# Editing an antibody Fv against a DUF2384 protein

The target is a DUF2384 domain-containing protein from Geoalkalibacter subterraneus.

Target sequence: MSVAEIIDYPQSLSDWVTTARSGIPRRVLDELAGLLGVKVADLAPQLHVSARTLNRYGADKLLPADLSERILIILRTYERAREVFGDPVKASAWLKRPNRVLGGQTPLDLLDTIFGTEQIMNLLGRIEHGVYS

Starting Fv, numbered sequentially along each chain: VH: EVQLQESGPSLVKPSQTLSLTCSVTGDSDNGFPWSWIRKFPGNKLEYMGYIFPFGFKNYHPSLKSRISITRDTSKNQHYLQLSSVTTEDTATYYCANWGSEYWGEGTLVTVSA VL: DIVLTQSPATLSVTPGDSVSLSCRASQSVDLKLHWYQQKSHESPRLLIKYASVLNSGIPSRFSGSGSGTDFTLSINSVETEDFGMYFCQQNYEVPKTFGGGTKLEIK

Structure prediction before any mutation:
Amino acid sequence: MSVAEIIDYPQSLSDWVTTARSGIPRRVLDELAGLLGVKVADLAPQLHVSARTLNRYGADKLLPADLSERILIILRTYERAREVFGDPVKASAWLKRPNRVLGGQTPLDLLDTIFGTEQIMNLLGRIEHGVYS
Amino acid sequence: EVQLQESGPSLVKPSQTLSLTCSVTGDSDNGFPWSWIRKFPGNKLEYMGYIFPFGFKNYHPSLKSRISITRDTSKNQHYLQLSSVTTEDTATYYCANWGSEYWGEGTLVTVSA
Amino acid sequence: DIVLTQSPATLSVTPGDSVSLSCRASQSVDLKLHWYQQKSHESPRLLIKYASVLNSGIPSRFSGSGSGTDFTLSINSVETEDFGMYFCQQNYEVPKTFGGGTKLEIK
């Protein structure tokens, strides 16, 4: 059994699915932006909404399912990076740094699609197990 | 499937701190947001608060000064502490996932002298 | 906080009757209104999500309707296992809130 199979996104995570469908409070996005060291507006592309739209949600509003899911995907990717690097600062820095393996894009840039997210999760798995490229 | 079980004392004296544990088993992981809900005599339900991954939490405004929700990811447990209890805190306490699709069995806590 | 007002507080019926339970919200919750059943000595059970979507495993005699501020849970041909408490709950904003409940009891 490979480590990739143990860490498969989004395997066996019915509570994450239920959480996204229920909606998460807007303030969780503010907290995630803080963890990443970015402004909420900087995440708008990955969330598939405009910065203006994000600003209309009050902190206590439970967000629509699709927006909640996008936020949770980024949060889970950050959690995975933190596990791999063992350090929150290193994880956030890595997610924001242009990466040659990603064609000069940052890992955060690629979280705008499920396919890019899969690339990042696979890359984190290779880093964890010492496989280069 | 996720399974939830509350545990803790059934009787607490006024002014003390009520402390409950929610034990999570099944397919859950460290990232699941968990919440606490209580049911008063007379069938009134109150959503007390929640804890999200990385310790993100929020509390019902009326409880903010007295409540603490925490987690221990190594034990798959979530904890409720409610300080300075009065007889008005007598209720059945449930833990539940964020979407409230999965509920624990509930534990009755009576606050009396 | 969004207040949910359920009526009637108690509804006495004979098995086979069809009934409707009301939930009114103090402000619009769009479709983010859910219904729970709680029988004596049991935990709440999710029946209807998003005003009208039947949860998995719930009998088709249960249905929900409404949007905004006015919502209805309907039970077509009440069965003996349906007696108990029914609560509505909103997921529009935190704190999540519940209605005061409707007791469905045998006449």

All structures and binding effects here come from computation rather than measurement.

## Candidate 1

Heavy-chain Tyr50Phe/Glu101Pro is modeled first, and it appears to impair binding. Phe50 keeps tyrosine's contact with target Pro25, but Pro101 gives up glutamate's contact with target Thr18. That loss, or proline's constraint on the loop, may be responsible, though neither edit is tested alone. The starting Fv remains the working design.

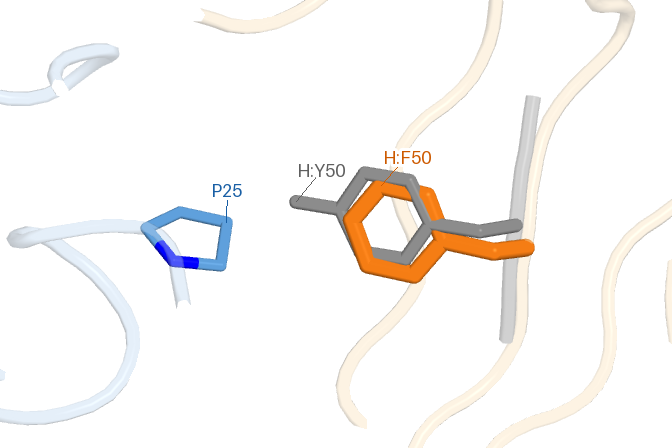
Heavy-chain Tyr50Phe beside target Pro25, with the old side chain gray, the new one orange and target residues blue. Here and below, any dashes link polar atoms that lie close in one sampled model; the text follows the consensus of the predictions, so the two can differ.

## Candidate 2

Modeling suggests that, with heavy-chain Tyr102Phe and light-chain Lys96His, the binder loses much of its affinity. Beforehand, Tyr102 only grazes target Asp15, and Lys96 brushes target Ser22 and Leu62. The variant cannot be placed reliably on the target, a result these faint contacts do not explain.

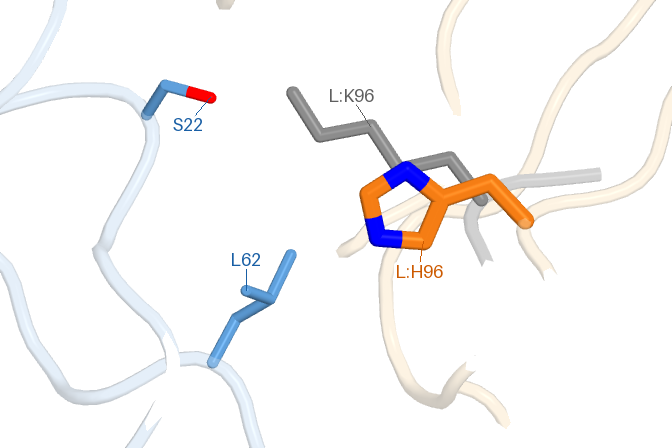
Light-chain Lys96His, overlaid on the earlier pose, near target Ser22 and Leu62.

## Candidate 3

Against the working design, the variant with heavy-chain Glu101Thr and light-chain Val94Leu wins by a wide margin on predicted affinity. Thr101 still rests against target Thr18. Leu94 keeps valine's contacts with target Pro25 and Asp60, including the backbone hydrogen bond to Asp60, and also reaches target Leu62. Elsewhere, heavy-chain Tyr102 gains a hydrogen bond to target Asp15. Fuller nonpolar packing and less negative charge near Asp15 could both help. Both edits enter the working design.

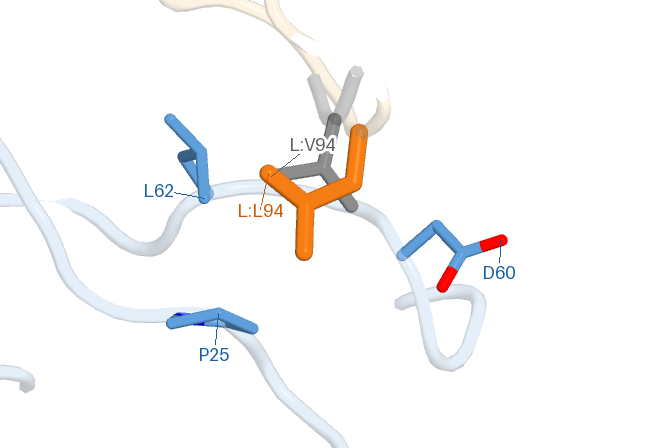
Light-chain Val94Leu with target Pro25, Asp60 and Leu62.

## Candidate 4

Predicted affinity for the heavy-chain Trp98Asn/Thr101Val variant goes down sharply, and no dependable pose emerges. In the working design, Trp98 lies against target Thr19, Pro25 and Leu62 and hydrogen-bonds to the Gly23 backbone. Asparagine is probably too small to span that surface, although valine also removes a hydroxyl beside target Thr18.

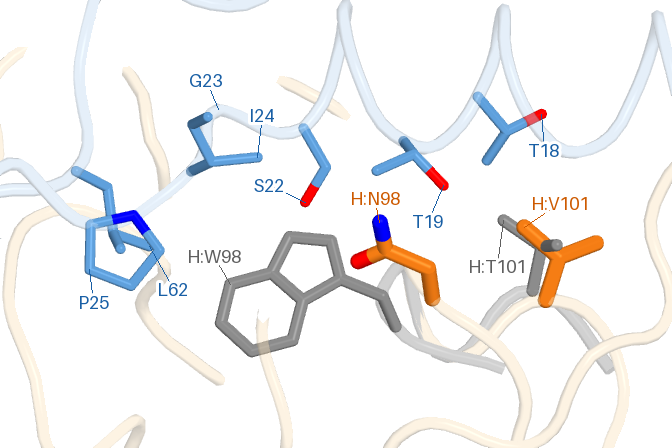
Heavy-chain Trp98Asn/Thr101Val, overlaid on the earlier pose, with target Thr18, Thr19, Gly23, Pro25 and Leu62.

## Candidate 5

Here the model combines heavy-chain Phe32Tyr with light-chain Tyr50Leu/Leu94Ser, and binding appears greatly impaired. The new pose is uncertain, leaving only the old contacts as clues. Phe32 sits against target Asp15 and Trp16, Tyr50 hydrogen-bonds to the target backbone at Arg21 and Ser22, and Leu94 covers target Pro25 and Leu62. Leucine's side chain cannot make those bonds, and serine offers little nonpolar surface.

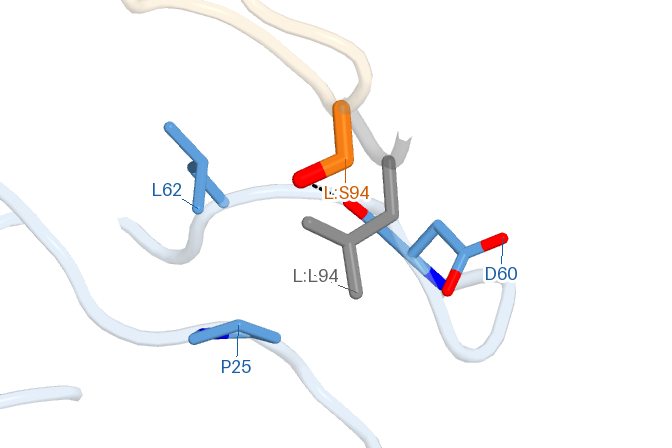
Light-chain Leu94Ser with target Pro25, Asp60 and Leu62.

## Candidate 6

With heavy-chain Phe52Tyr/Phe54Pro and light-chain Leu94Val, modeling suggests a large loss of affinity and leaves the pose unresolved. Phe54 ordinarily meets target Leu35, Leu75, Tyr78, Glu79 and Arg82, a helical surface that proline is unlikely to cover. Tyr52 also adds a hydroxyl near nonpolar target Ile24, Pro25 and Val28, while Val94 undoes an earlier edit.

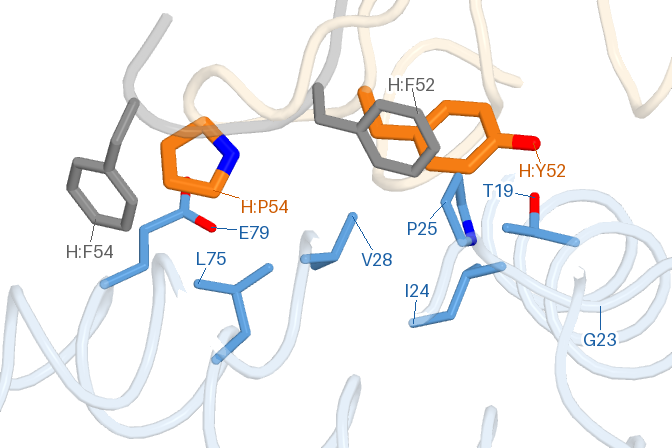
Heavy-chain Phe52Tyr/Phe54Pro, overlaid on the earlier pose, with target Ile24, Pro25, Val28, Leu75 and Glu79.

## Candidate 7

Against the working design, the variant with heavy-chain Asn97Arg and light-chain Glu93Asp loses heavily on computed affinity. Asn97 only skims target Thr18, as Glu93 does target Asp60, Lys61 and Leu62, and the variant yields no trustworthy complex. Arginine might crowd its loop, but the contacts do not settle the cause.

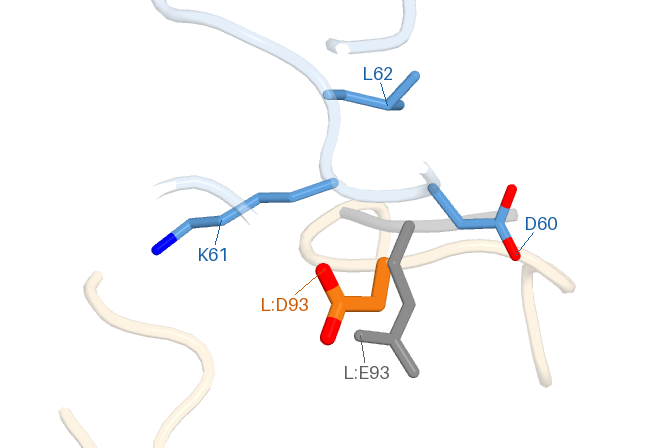
Light-chain Glu93Asp with target Asp60, Lys61 and Leu62.

## Candidate 8

Predicted affinity for heavy-chain Phe54Thr/Phe56Trp falls steeply, with no clear binding position. The original rings share target Leu35, with Phe54 extending to target Leu75 and Phe56 to target Val28 and Glu31. Threonine may underfill one site, or tryptophan may overfill the other.

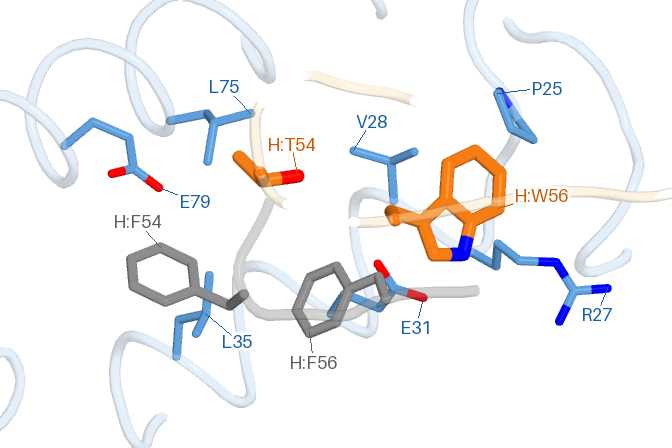
Heavy-chain Phe54Thr/Phe56Trp with target Val28, Glu31, Leu35, Leu75 and Glu79.

## Candidate 9

Heavy-chain Asp29Val/Phe54Leu/Phe56Ile is modeled next, and it appears to weaken binding severely, leaving the pose in doubt. Valine cannot reproduce Asp29's hydrogen bond to target Trp16 or its salt bridge to target Arg76. Leucine and isoleucine remain nonpolar, but may cover the surface around target Leu35 less well than the rings.

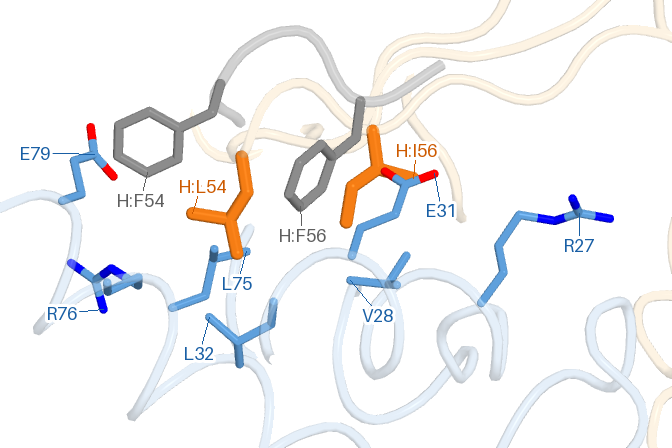
Heavy-chain Phe54Leu/Phe56Ile, overlaid on the earlier pose, with target Val28, Glu31, Leu32, Leu75 and Glu79.

## Candidate 10

Modeling suggests that heavy-chain Asp27Tyr/Phe52Ile/Tyr102Phe costs a great deal of affinity. Position 27 trades a backbone hydrogen bond with target Ser12 for contact with target Gln11. Ile52 keeps target Val28 but loses Ile24 and Pro25, and Phe102, lacking a hydroxyl, releases target Asp15. Heavy-chain Asp29 also loses target Trp16 and Arg76, so the damage may have several sources.

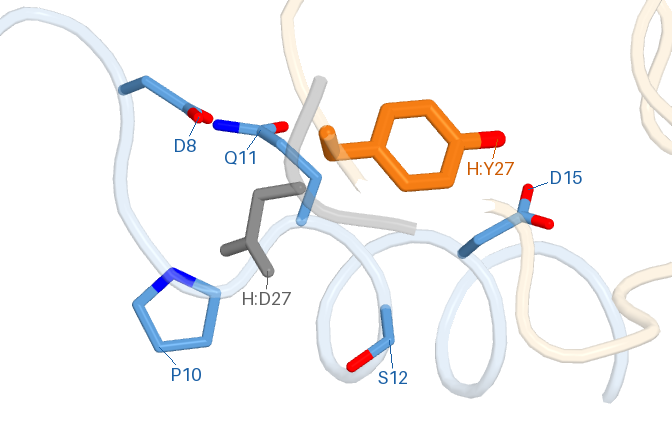
Heavy-chain Asp27Tyr with target Gln11, Ser12 and Asp15.

## Candidate 11

Against the working design, heavy-chain Ser28Phe/Asp29Lys with light-chain Asn91Asp loses badly on predicted affinity. Phe28, like serine, hardly reaches the target. Lys29 drops aspartate's bonds to target Trp16 and Arg76, perhaps repelled by the arginine. Asp91 stays against target Leu62 but loses the hydrogen bond to target Ser22. The whole pose also moves, which obscures each edit's share.

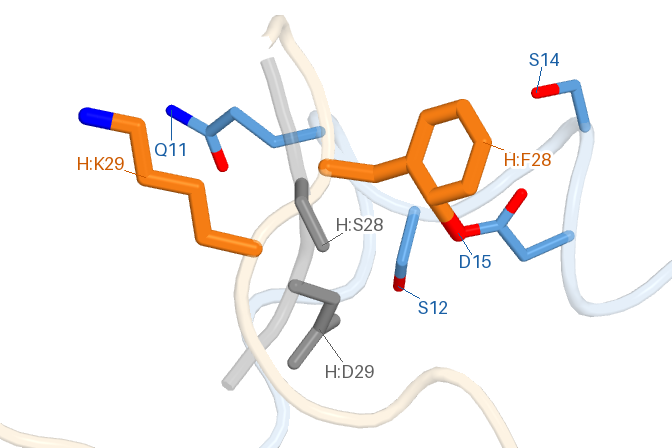
Heavy-chain Ser28Phe/Asp29Lys, with the old binder overlaid on the new pose, near target Gln11, Ser12, Ser14 and Asp15.

## Candidate 12

Predicted affinity for heavy-chain Asp27Val/Tyr102Arg with light-chain Leu94Ile goes up. Val27 replaces the backbone hydrogen bond to target Ser12 with packing, and Arg102 forms a salt bridge with target Asp15 where tyrosine made a hydrogen bond. Ile94 holds target Pro25 and Asp60 but not Leu62, and light-chain Lys32 and Tyr50 lose hydrogen bonds to the target backbone at Leu63 and Ser22. The new charge pair plausibly helps offset these losses, but it is not tested alone. All three edits join the working design.

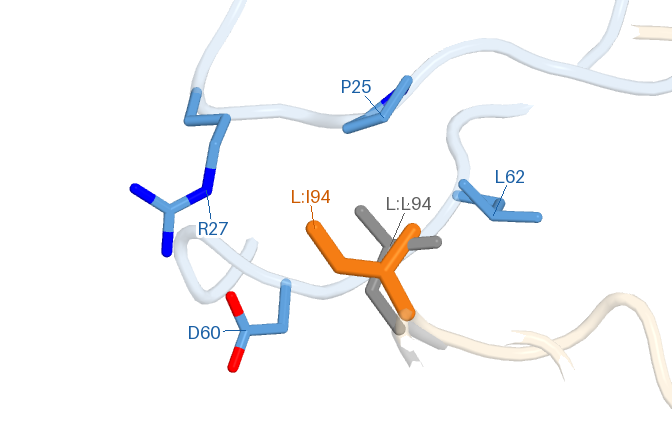
Light-chain Leu94Ile with target Pro25, Arg27, Asp60 and Leu62.

## Candidate 13

This model carries heavy-chain Asp29Val/Phe56Ile, and binding appears far weaker. In the current working design, Asp29 has no stable target contact, and valine makes none either. Ile56 retains target Val28, Glu31 and Leu35 but misses Leu32 and Leu75, which the ring reaches. That shorter reach is a likely cause, though light-chain Asn91 also loses a hydrogen bond to target Ser22.

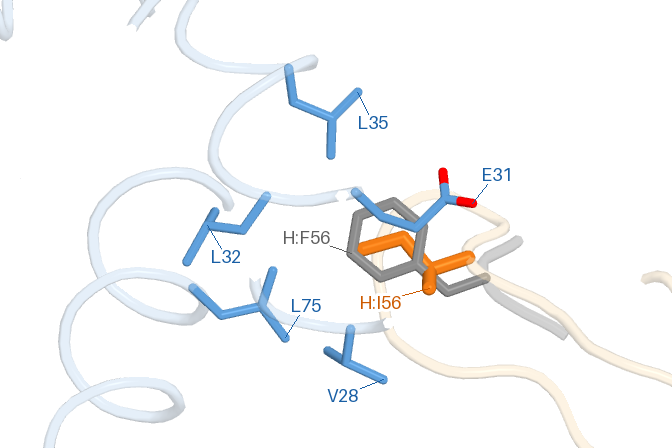
Heavy-chain Phe56Ile with target Val28, Glu31, Leu32, Leu35 and Leu75.

## Candidate 14

Modeling suggests that, with heavy-chain Ser28Lys/Asp29Ser/Phe32Ile, the binder roughly retains its affinity. Ile32 meets target Asp15 and Trp16 as phenylalanine does, and position 29 stays disengaged. Lys28 newly touches target Tyr9 and hydrogen-bonds through its backbone to target Ser12, so added contacts need not bring a net gain. The working design is unchanged.

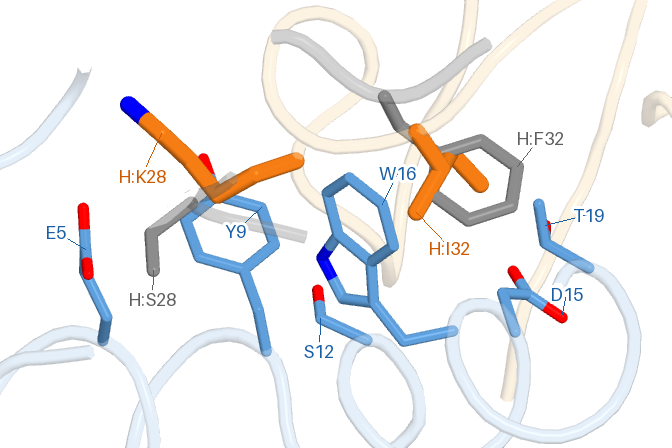
Heavy-chain Ser28Lys/Phe32Ile with target Tyr9, Ser12, Asp15 and Trp16.

## Candidate 15

Against the working design, heavy-chain Phe32Gln/Pro33Ser/Arg102Gly falls far behind on computed affinity. Gln32 and Ser33 contact target Asp15, but both abandon target Trp16, and Gly102 forfeits the salt bridge to Asp15. Contacts also rearrange around heavy-chain Phe52. Lost nonpolar cover and lost charge pairing may both contribute.

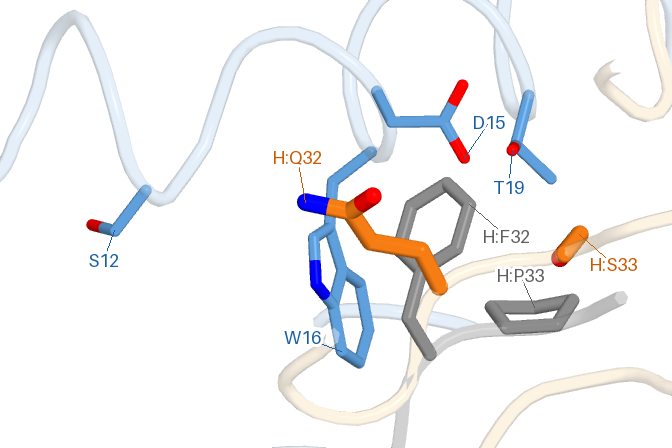
Heavy-chain Phe32Gln/Pro33Ser with target Ser12, Asp15, Trp16 and Thr19.

## What the predictions favor

Candidate 12 is the best design overall, with predicted binding far stronger than the starting Fv's. It carries heavy-chain Asp27Val/Glu101Thr/Tyr102Arg and light-chain Val94Ile.

Final sequence: VH: EVQLQESGPSLVKPSQTLSLTCSVTGVSDNGFPWSWIRKFPGNKLEYMGYIFPFGFKNYHPSLKSRISITRDTSKNQHYLQLSSVTTEDTATYYCANWGSTRWGEGTLVTVSA VL: DIVLTQSPATLSVTPGDSVSLSCRASQSVDLKLHWYQQKSHESPRLLIKYASVLNSGIPSRFSGSGSGTDFTLSINSVETEDFGMYFCQQNYEIPKTFGGGTKLEIK

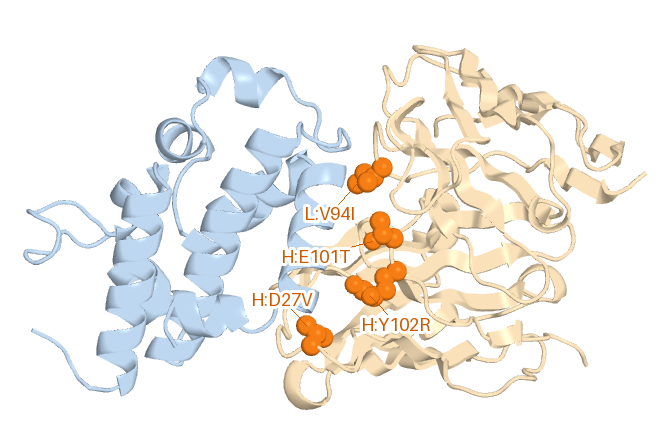
The final complex, with the target pale blue, the binder pale orange and side chains that differ from the start as orange spheres.

Because edits always come in groups, preferences at single positions remain inferences. The predictions favor an aromatic heavy-chain core: Phe52 against target Ile24 and Val28, Phe54 and Phe56 on the helices bearing target Leu35 and Leu75, and Trp98 across target Thr19, Pro25 and Leu62.

Around that core, they favor nonpolar heavy-chain residues 32 and 33 over target Trp16, with either phenylalanine or isoleucine at 32. A small, neutral heavy-chain Thr101 suits target Thr18, and a positive heavy-chain Arg102 suits target Asp15. They also favor leucine or isoleucine at light-chain 94 beside target Pro25, and hydrogen bonds from light-chain Tyr50 and Asn91 to target Arg21 and Ser22.

The predictions argue against shrinking the core rings, making the nonpolar contacts polar, or leaving target Asp15 without a polar partner at heavy-chain 102.